Q: This site on a bacterial PBS lyase mixes exposed aromatic and aliphatic side chains with lysines, arginines and histidines. How does a binder cover the greasy parts while satisfying the polar ones? Take a ranked series of mutants of a 92-residue minibinder.

Target: MDASIRTWLAELESADKNVQYAALQNLLAATDTKVDWAYEMWGPLLGWLTDRDNHRRSRAAQLLSNLARSDPDQRMLADFSKLWAVTYDPKFVTARHTLQNIWKVGLAGPEQKSMVVTHLADRFRTCSDEKNYTLVRYDIIAGLKKMYDERNEEEIKRTALSLIDSEEDLKYRKKYAAVWS

Starting binder: MSAEEREFYETLRIMKRLLALFEARGNREKARQLRRILERFEATVGEVSAAEPGSARNSRLRRRARRIGAEYDDFFLDLDDGEDDVLAEAAQ

Here is the predicted structure of the unmutated complex.
Amino acid sequence: MDASIRTWLAELESADKNVQYAALQNLLAATDTKVDWAYEMWGPLLGWLTDRDNHRRSRAAQLLSNLARSDPDQRMLADFSKLWAVTYDPKFVTARHTLQNIWKVGLAGPEQKSMVVTHLADRFRTCSDEKNYTLVRYDIIAGLKKMYDERNEEEIKRTALSLIDSEEDLKYRKKYAAVWS
Amino acid sequence: MSAEEREFYETLRIMKRLLALFEARGNREKARQLRRILERFEATVGEVSAAEPGSARNSRLRRRARRIGAEYDDFFLDLDDGEDDVLAEAAQ
């Protein structure tokens, strides 16, 4: 692992917010491409998914979603339930940040794609009793669109359009459809 | 306009809606905090739009906009549970 990465990891704990924000942006940028050091931070990031501090939960979810492309052992297949749990985070903003990033796991390989699409589709279908379900559904549709834009797979498009069609409230159906138009 | 610039302007739109919602609900302290972030973000995003694409100045301005975006994310993550719903409403 590069010395810059070790420095940025330490700076995430800085009391100086400007240092902390810069380190976060550097780590998000670095992990948005394939790296060979993902497993050095994998365990600590998994631990942060249940940290009492929702900033750590949100940041860990974003970084692990990015690192799924750098996962040659496919550890994400076993660990996904821990990341997926953050999409139900009691702090709704943390849940949304996770939903908005978790689609990146689906780009890591065919098994990861199937896993993510299945989870997103099942959540869309079963979330109608949740307080903010229309936004959960919106984030799911946006994630499927991003996966489709990257892979151009018709199964993803067919799934998203079927989910949109299942939304009974015309106002929200139109909002979801607009993502795909 | 680049994809990142479009995201900056969408974020700015949501910030403005959120500010209006805090003001309408009488949450003066959150409105003041957000207004300070919003003003800096809007100014920086305007400079990104004005700077030559690919220039060193454009790159520095984009990094500054991202840091202000992270400050906004922290403001958002610190909202009370009831206030989380305000941001959800603003995003619609």

A: Each mutant is compared with the current lead, initially the starting binder, which has no reliably predicted placement on the target. Every structure and binding outcome here is computed rather than measured.

Q: Binder Asp73, in helix 3, has no assignable contacts. In your opinion, does p.Asp73Gln push affinity up or down?

A: Neither direction, the prediction suggests. Removing this charge leaves the placement unresolved.

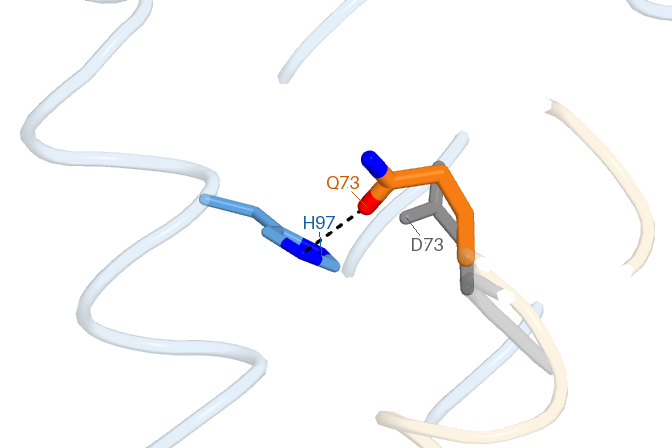
The p.Asp73Gln site near target His97, with the old side chain gray, the new one orange and target residues blue. Here and below, any dashes link polar atoms that lie close in one sampled model; some don't hold up in repeat predictions, and the text doesn't count them.

Q: Binder Asp78, also in helix 3, has no known partner either. Briefly, how does p.Asp78Leu change binding?

A: It erodes predicted binding. Without a dependable docking, no contact explains why.

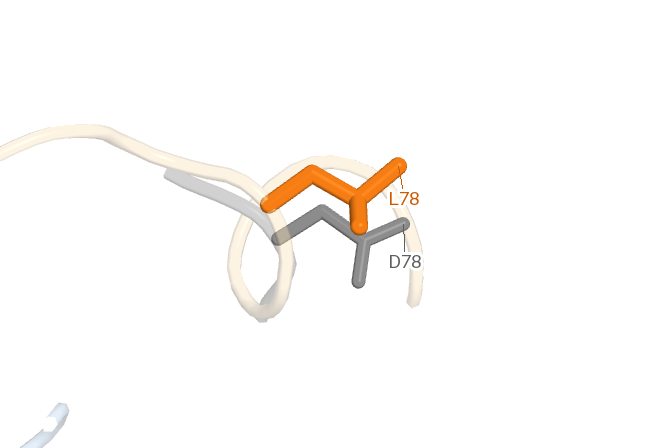
The p.Asp78Leu site, with the old binder laid onto the new pose.

Q: Would the gentler p.Asp78Asn help or hurt?

A: Hurt, computationally, with docking still uncertain. Since both greasy and neutral polar replacements lose ground, the negative charge may matter.

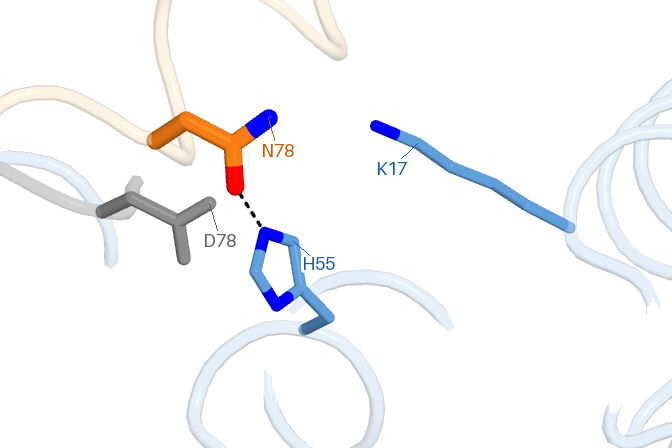
The p.Asp78Asn site with target Lys17 and His55.

Q: Binder Asp74 is another unplaced helix 3 residue. Is p.Asp74Trp predicted to strengthen or weaken binding?

A: Predicted to weaken it. The complex remains too uncertain to blame either added bulk or lost charge.

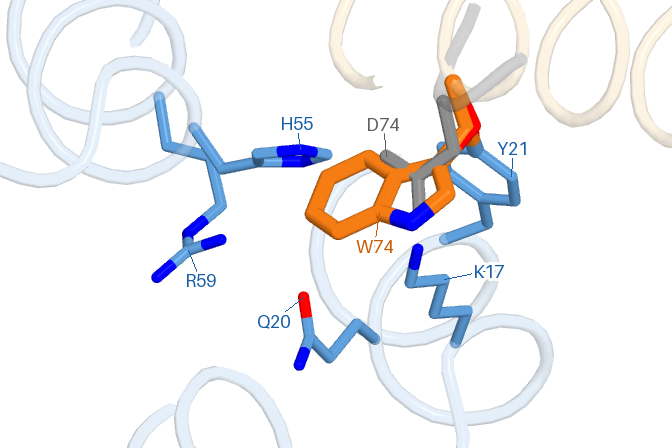
The p.Asp74Trp site with target Lys17, Tyr21, His55 and Arg59.

Q: Binder Arg63, earlier in that helix, also lacks defined contacts. Does p.Arg63Phe give better affinity than the current lead has?

A: Yes, better predicted affinity, and this becomes the current lead. The binder now docks convincingly, with Phe63 against target Ala22, Gln25 and Asn26. A flat ring probably covers that helical surface better than a flexible, charged chain.

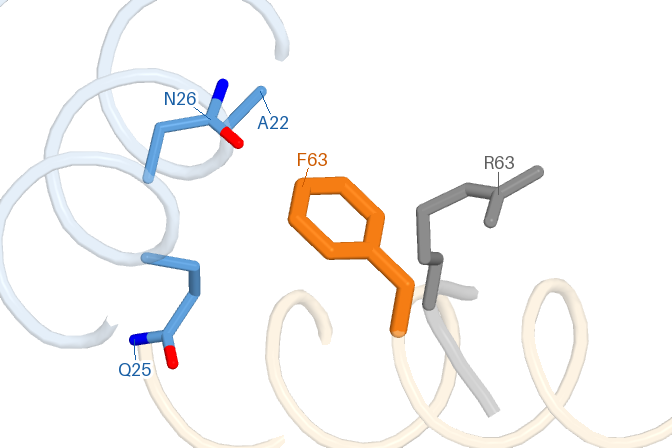
The p.Arg63Phe site with target Ala22, Gln25 and Asn26.

Q: Binder Glu71, in helix 3, rests on target Tyr21, while binder Asp81, in helix 4, forms a salt bridge with target Lys91. Is p.Glu71Tyr/p.Asp81Phe harmful or helpful?

A: Very harmful, by prediction, and the defined docking disappears. Losing acids beside a basic surface could be responsible, but the two mutations cannot be separated.

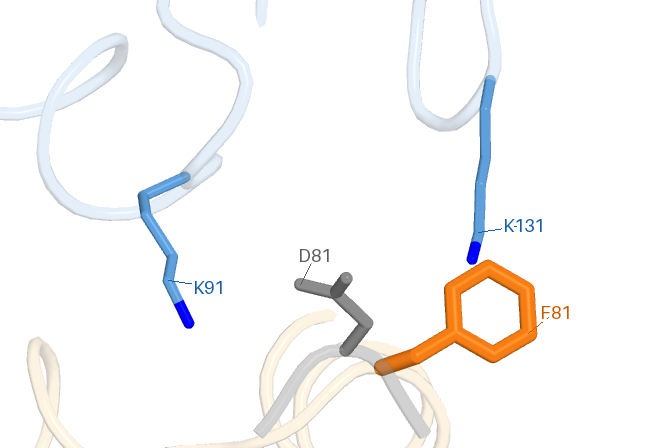
The p.Asp81Phe site, laid onto the earlier pose, with target Lys91 and Lys131.

Q: Binder Leu77, in helix 3, nestles among target His55, Ser58, Val93, Thr94 and His97, its backbone hydrogen-bonding to target Asn54. Do you expect p.Leu77Pro to push affinity up or down?

A: Far down in the model, with no trustworthy placement left. Proline likely distorts the helix and cannot fill leucine's space.

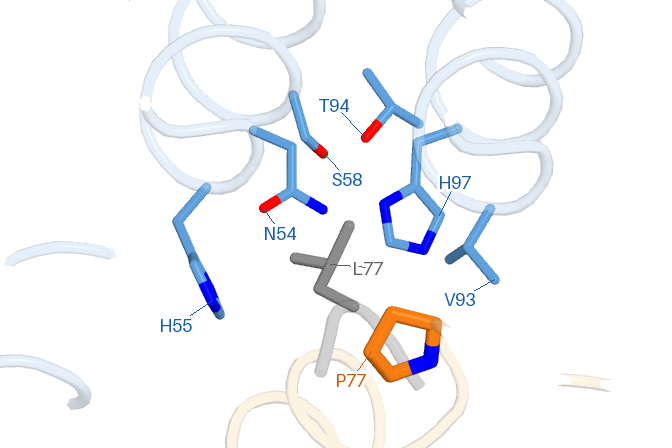
The p.Leu77Pro site, laid onto the earlier pose, with target Asn54, His55, Val93 and His97.

Q: Binder Arg67, in helix 3, lies against target Tyr21 and Ala22. What does p.Arg67Leu do?

A: It leaves predicted binding about as is. Leucine keeps those contacts and adds target Gln25. A salt bridge from binder Asp84 to target Lys131 appears as that from binder Asp81 to target Lys91 goes, perhaps an even trade.

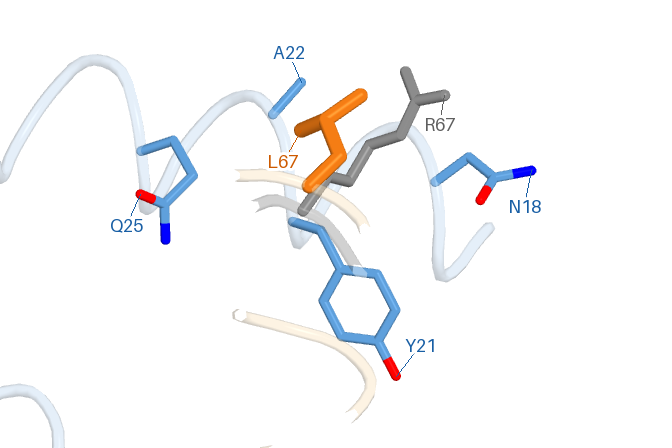
The p.Arg67Leu site with target Tyr21, Ala22 and Gln25.

Q: Binder Phe63 covers target Ala22, Gln25 and Asn26, and binder Asp84, in helix 4, grazes target Phe92 and Lys131. Would p.Phe63Met/p.Asp84Lys help or hurt?

A: Hurt badly, the prediction says, and the docking becomes unreliable. Losing the ring, bringing positive charge near target lysines, or both could explain it.

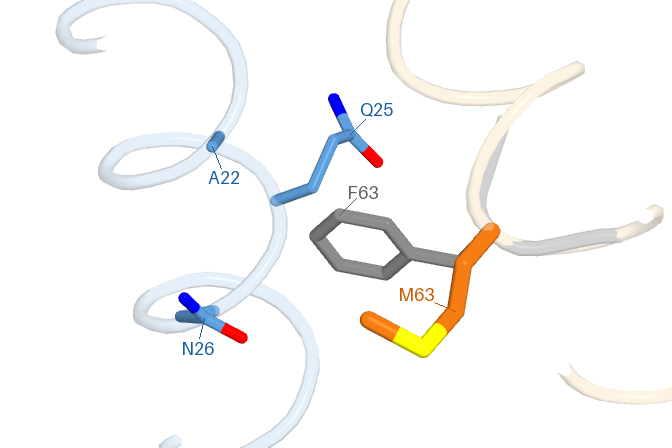
The p.Phe63Met site, laid onto the earlier pose, with target Ala22, Gln25 and Asn26.

Q: Binder Leu79, in a loop, just brushes target Lys91. Should p.Leu79Ile strengthen or weaken binding?

A: It is predicted to weaken it. Isoleucine holds no consistent contact, although binder Ala70 gains packing against target Gln25 and binder Asp84 pairs with target Lys131. Branching close to the backbone may suit this loop poorly.

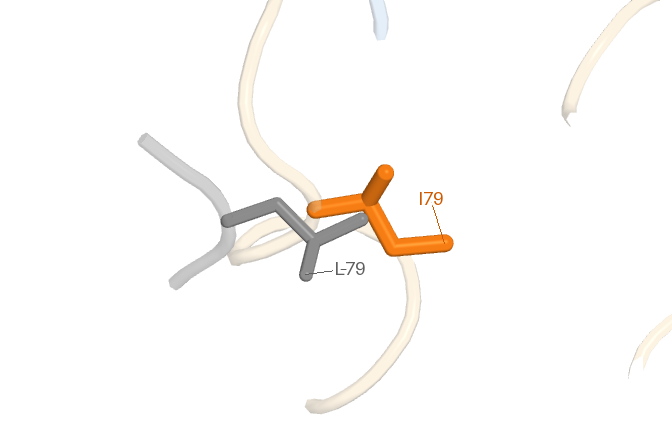
The p.Leu79Ile site in close-up.

Q: Binder Arg67 still touches target Tyr21 and Ala22, while binder Leu87, in helix 4, scarcely reaches target Val93. Does p.Arg67Val/p.Leu87Tyr improve on the current lead's affinity?

A: Yes, far better computed affinity, so both mutations carry forward. Valine meets target Tyr21, Ala22 and Gln25. Tyrosine lies against target Phe92, Val93 and Arg96, hydrogen-bonding to that arginine. Binder Leu79 gains a backbone hydrogen bond to target Lys91, which loses its bridge to binder Asp81, and binder Gln92 reaches target Leu135. Broader coverage plausibly helps, though neither mutation can be credited alone.

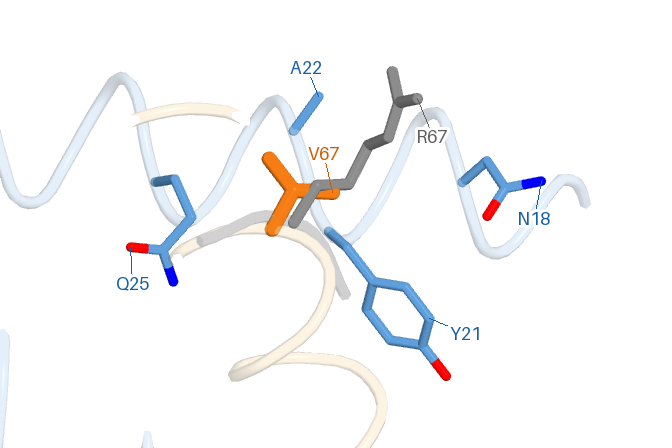
The p.Arg67Val site with target Tyr21, Ala22 and Gln25.

Q: Binder Leu77 remains among target His55, Ser58, Val93, Thr94 and His97. Is p.Leu77Arg harmful or helpful?

A: Harmful, going by the model. Arginine hydrogen-bonds to target Ser58 and His97, and binder Asp74 to target His55, but packing against target Val93, Thr94 and His97 is lost. The new bonds apparently cannot repay lost packing and the cost of burying a charge.

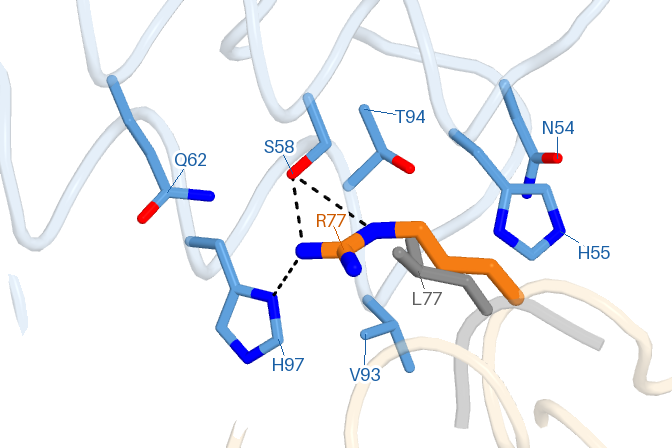
The p.Leu77Arg site with target His55, Ser58, Val93 and His97.

Q: Binder Glu71 leans on target Tyr21. Which way do you think p.Glu71Met moves affinity?

A: Neither way, as predicted. Methionine touches the same ring, suggesting that this contact needs no charge.

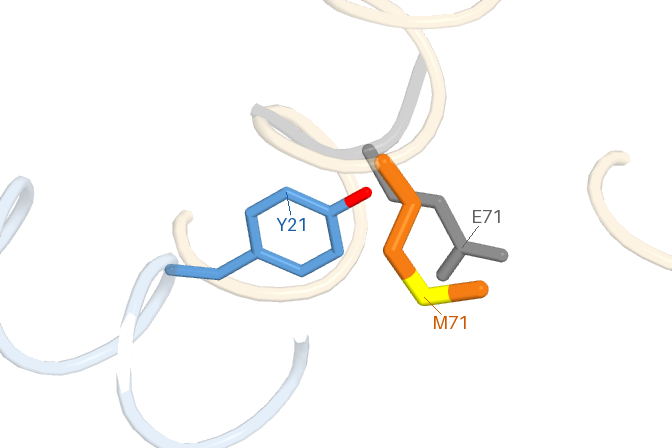
The p.Glu71Met site with target Tyr21.

Q: Binder Val67 contacts target Tyr21, Ala22 and Gln25. How does p.Val67Phe change binding?

A: Modelled binding stays about level. The ring meets target Asn18, Tyr21 and Ala22, and binder Asp74, Asp81 and Asp84 gain contacts. However, binder Phe63 loses target Gln25 and Asn26, so the larger neighbour may cost as much as it adds.

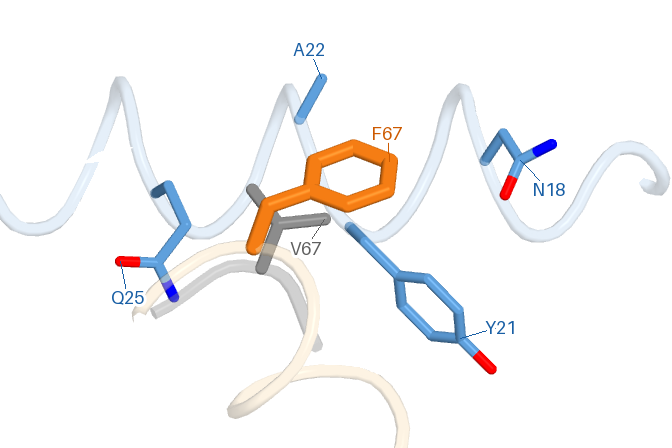
The p.Val67Phe site with target Asn18, Tyr21 and Ala22.

Q: Binder Asp84 now hydrogen-bonds to the backbone of target Phe92. Would p.Asp84Glu help or hurt?

A: Help, in the prediction, making this the current lead. Glutamate bonds to the backbones of target Phe92 and Val93 and packs against both, plus target Lys91. Its extra methylene probably supplies the reach.

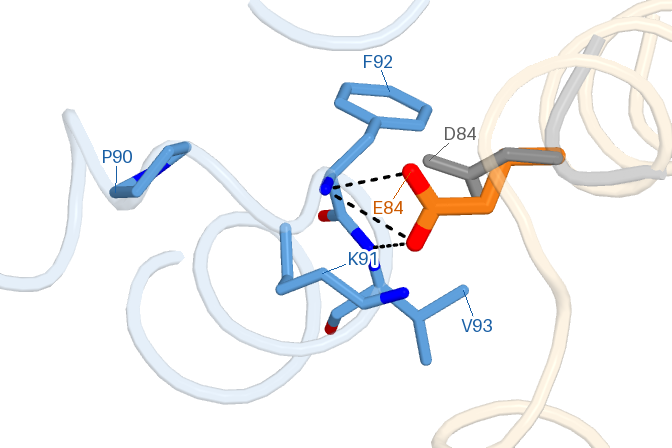
The p.Asp84Glu site with target Lys91, Phe92 and Val93.

Q: Binder Ala88, in helix 4, only skims target Phe92, Asn132 and Leu135. Is p.Ala88Val expected to strengthen or weaken binding?

A: Neither; predicted binding stays about the same. Valine engages those residues, but binder Glu84 loses packing with target Lys91, and binder Tyr87 with target Phe92. The changes may cancel.

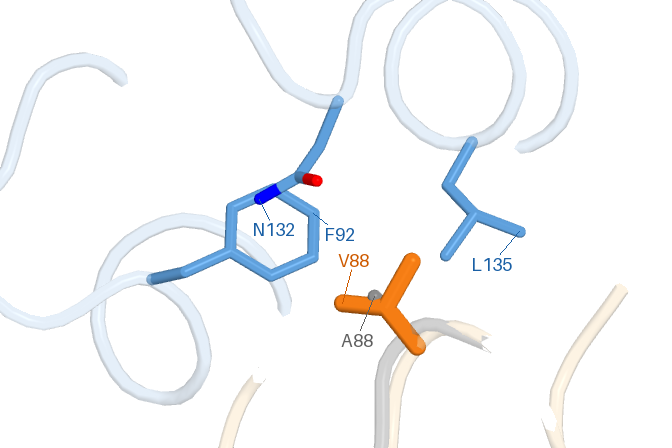
The p.Ala88Val site with target Phe92, Asn132 and Leu135.

Q: Binder Phe76, in helix 3, sits against target Val93. Does p.Phe76Leu give better affinity than the current lead has?

A: Yes, better predicted affinity, and it is kept. Leucine retains that contact, while binder Asp74 gains a hydrogen bond to target His55. A smaller side chain may let the helix settle, but that bond also appears in mutants that bring no gain, so the explanation is incomplete.

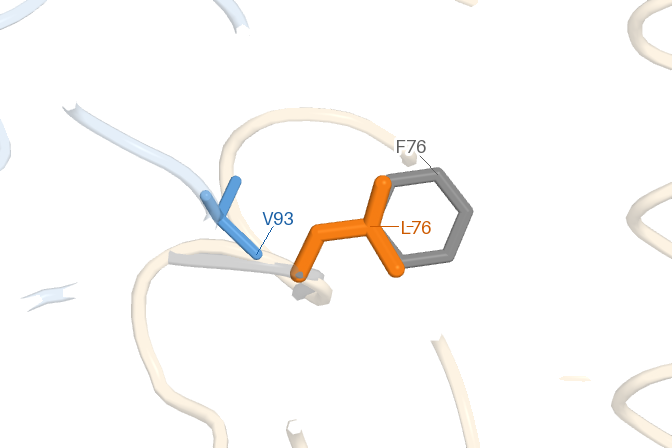
The p.Phe76Leu site with target Val93.

Q: Which design ranks highest overall?

A: The one carrying p.Arg63Phe/p.Arg67Val/p.Phe76Leu/p.Asp84Glu/p.Leu87Tyr. It is predicted to bind far better than the start, with a confidently modelled interface.

Its sequence: MSAEEREFYETLRIMKRLLALFEARGNREKARQLRRILERFEATVGEVSAAEPGSARNSRLRFRARVIGAEYDDFLLDLDDGEEDVYAEAAQ

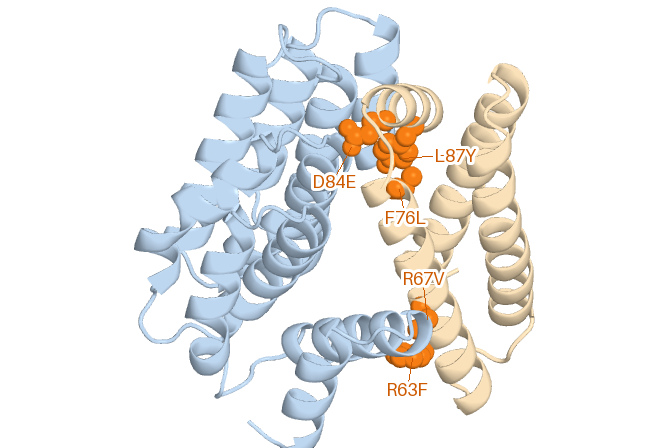
The whole final complex, with the target pale blue, the binder pale orange and side chains that differ from the start as orange spheres.

Q: What does this target want from a binder?

A: Along binder helix 3, the predictions favor nonpolar packing: phenylalanine at 63 over target Ala22, Gln25 and Asn26, leucine at 76 against target Val93, and leucine at 77 between target His55, Val93 and His97. Binder positions 67 and 71, beside target Tyr21, are more tolerant.

In binder helix 4, they favor glutamate at 84, long enough to reach the backbone of target Phe92 and Val93. Tyrosine at 87, bonding to target Arg96, is favored together with valine at 67.

They also favor keeping acids opposite basic and polar groups. In the final model, binder Asp74 bridges to target Lys17 and Arg59, and binder Asp78 hydrogen-bonds to target His55, which may explain why replacing them fares poorly. Within the binder, they argue against proline or arginine at 77, isoleucine at 79, and extra bulk that merely displaces a neighbour's contacts.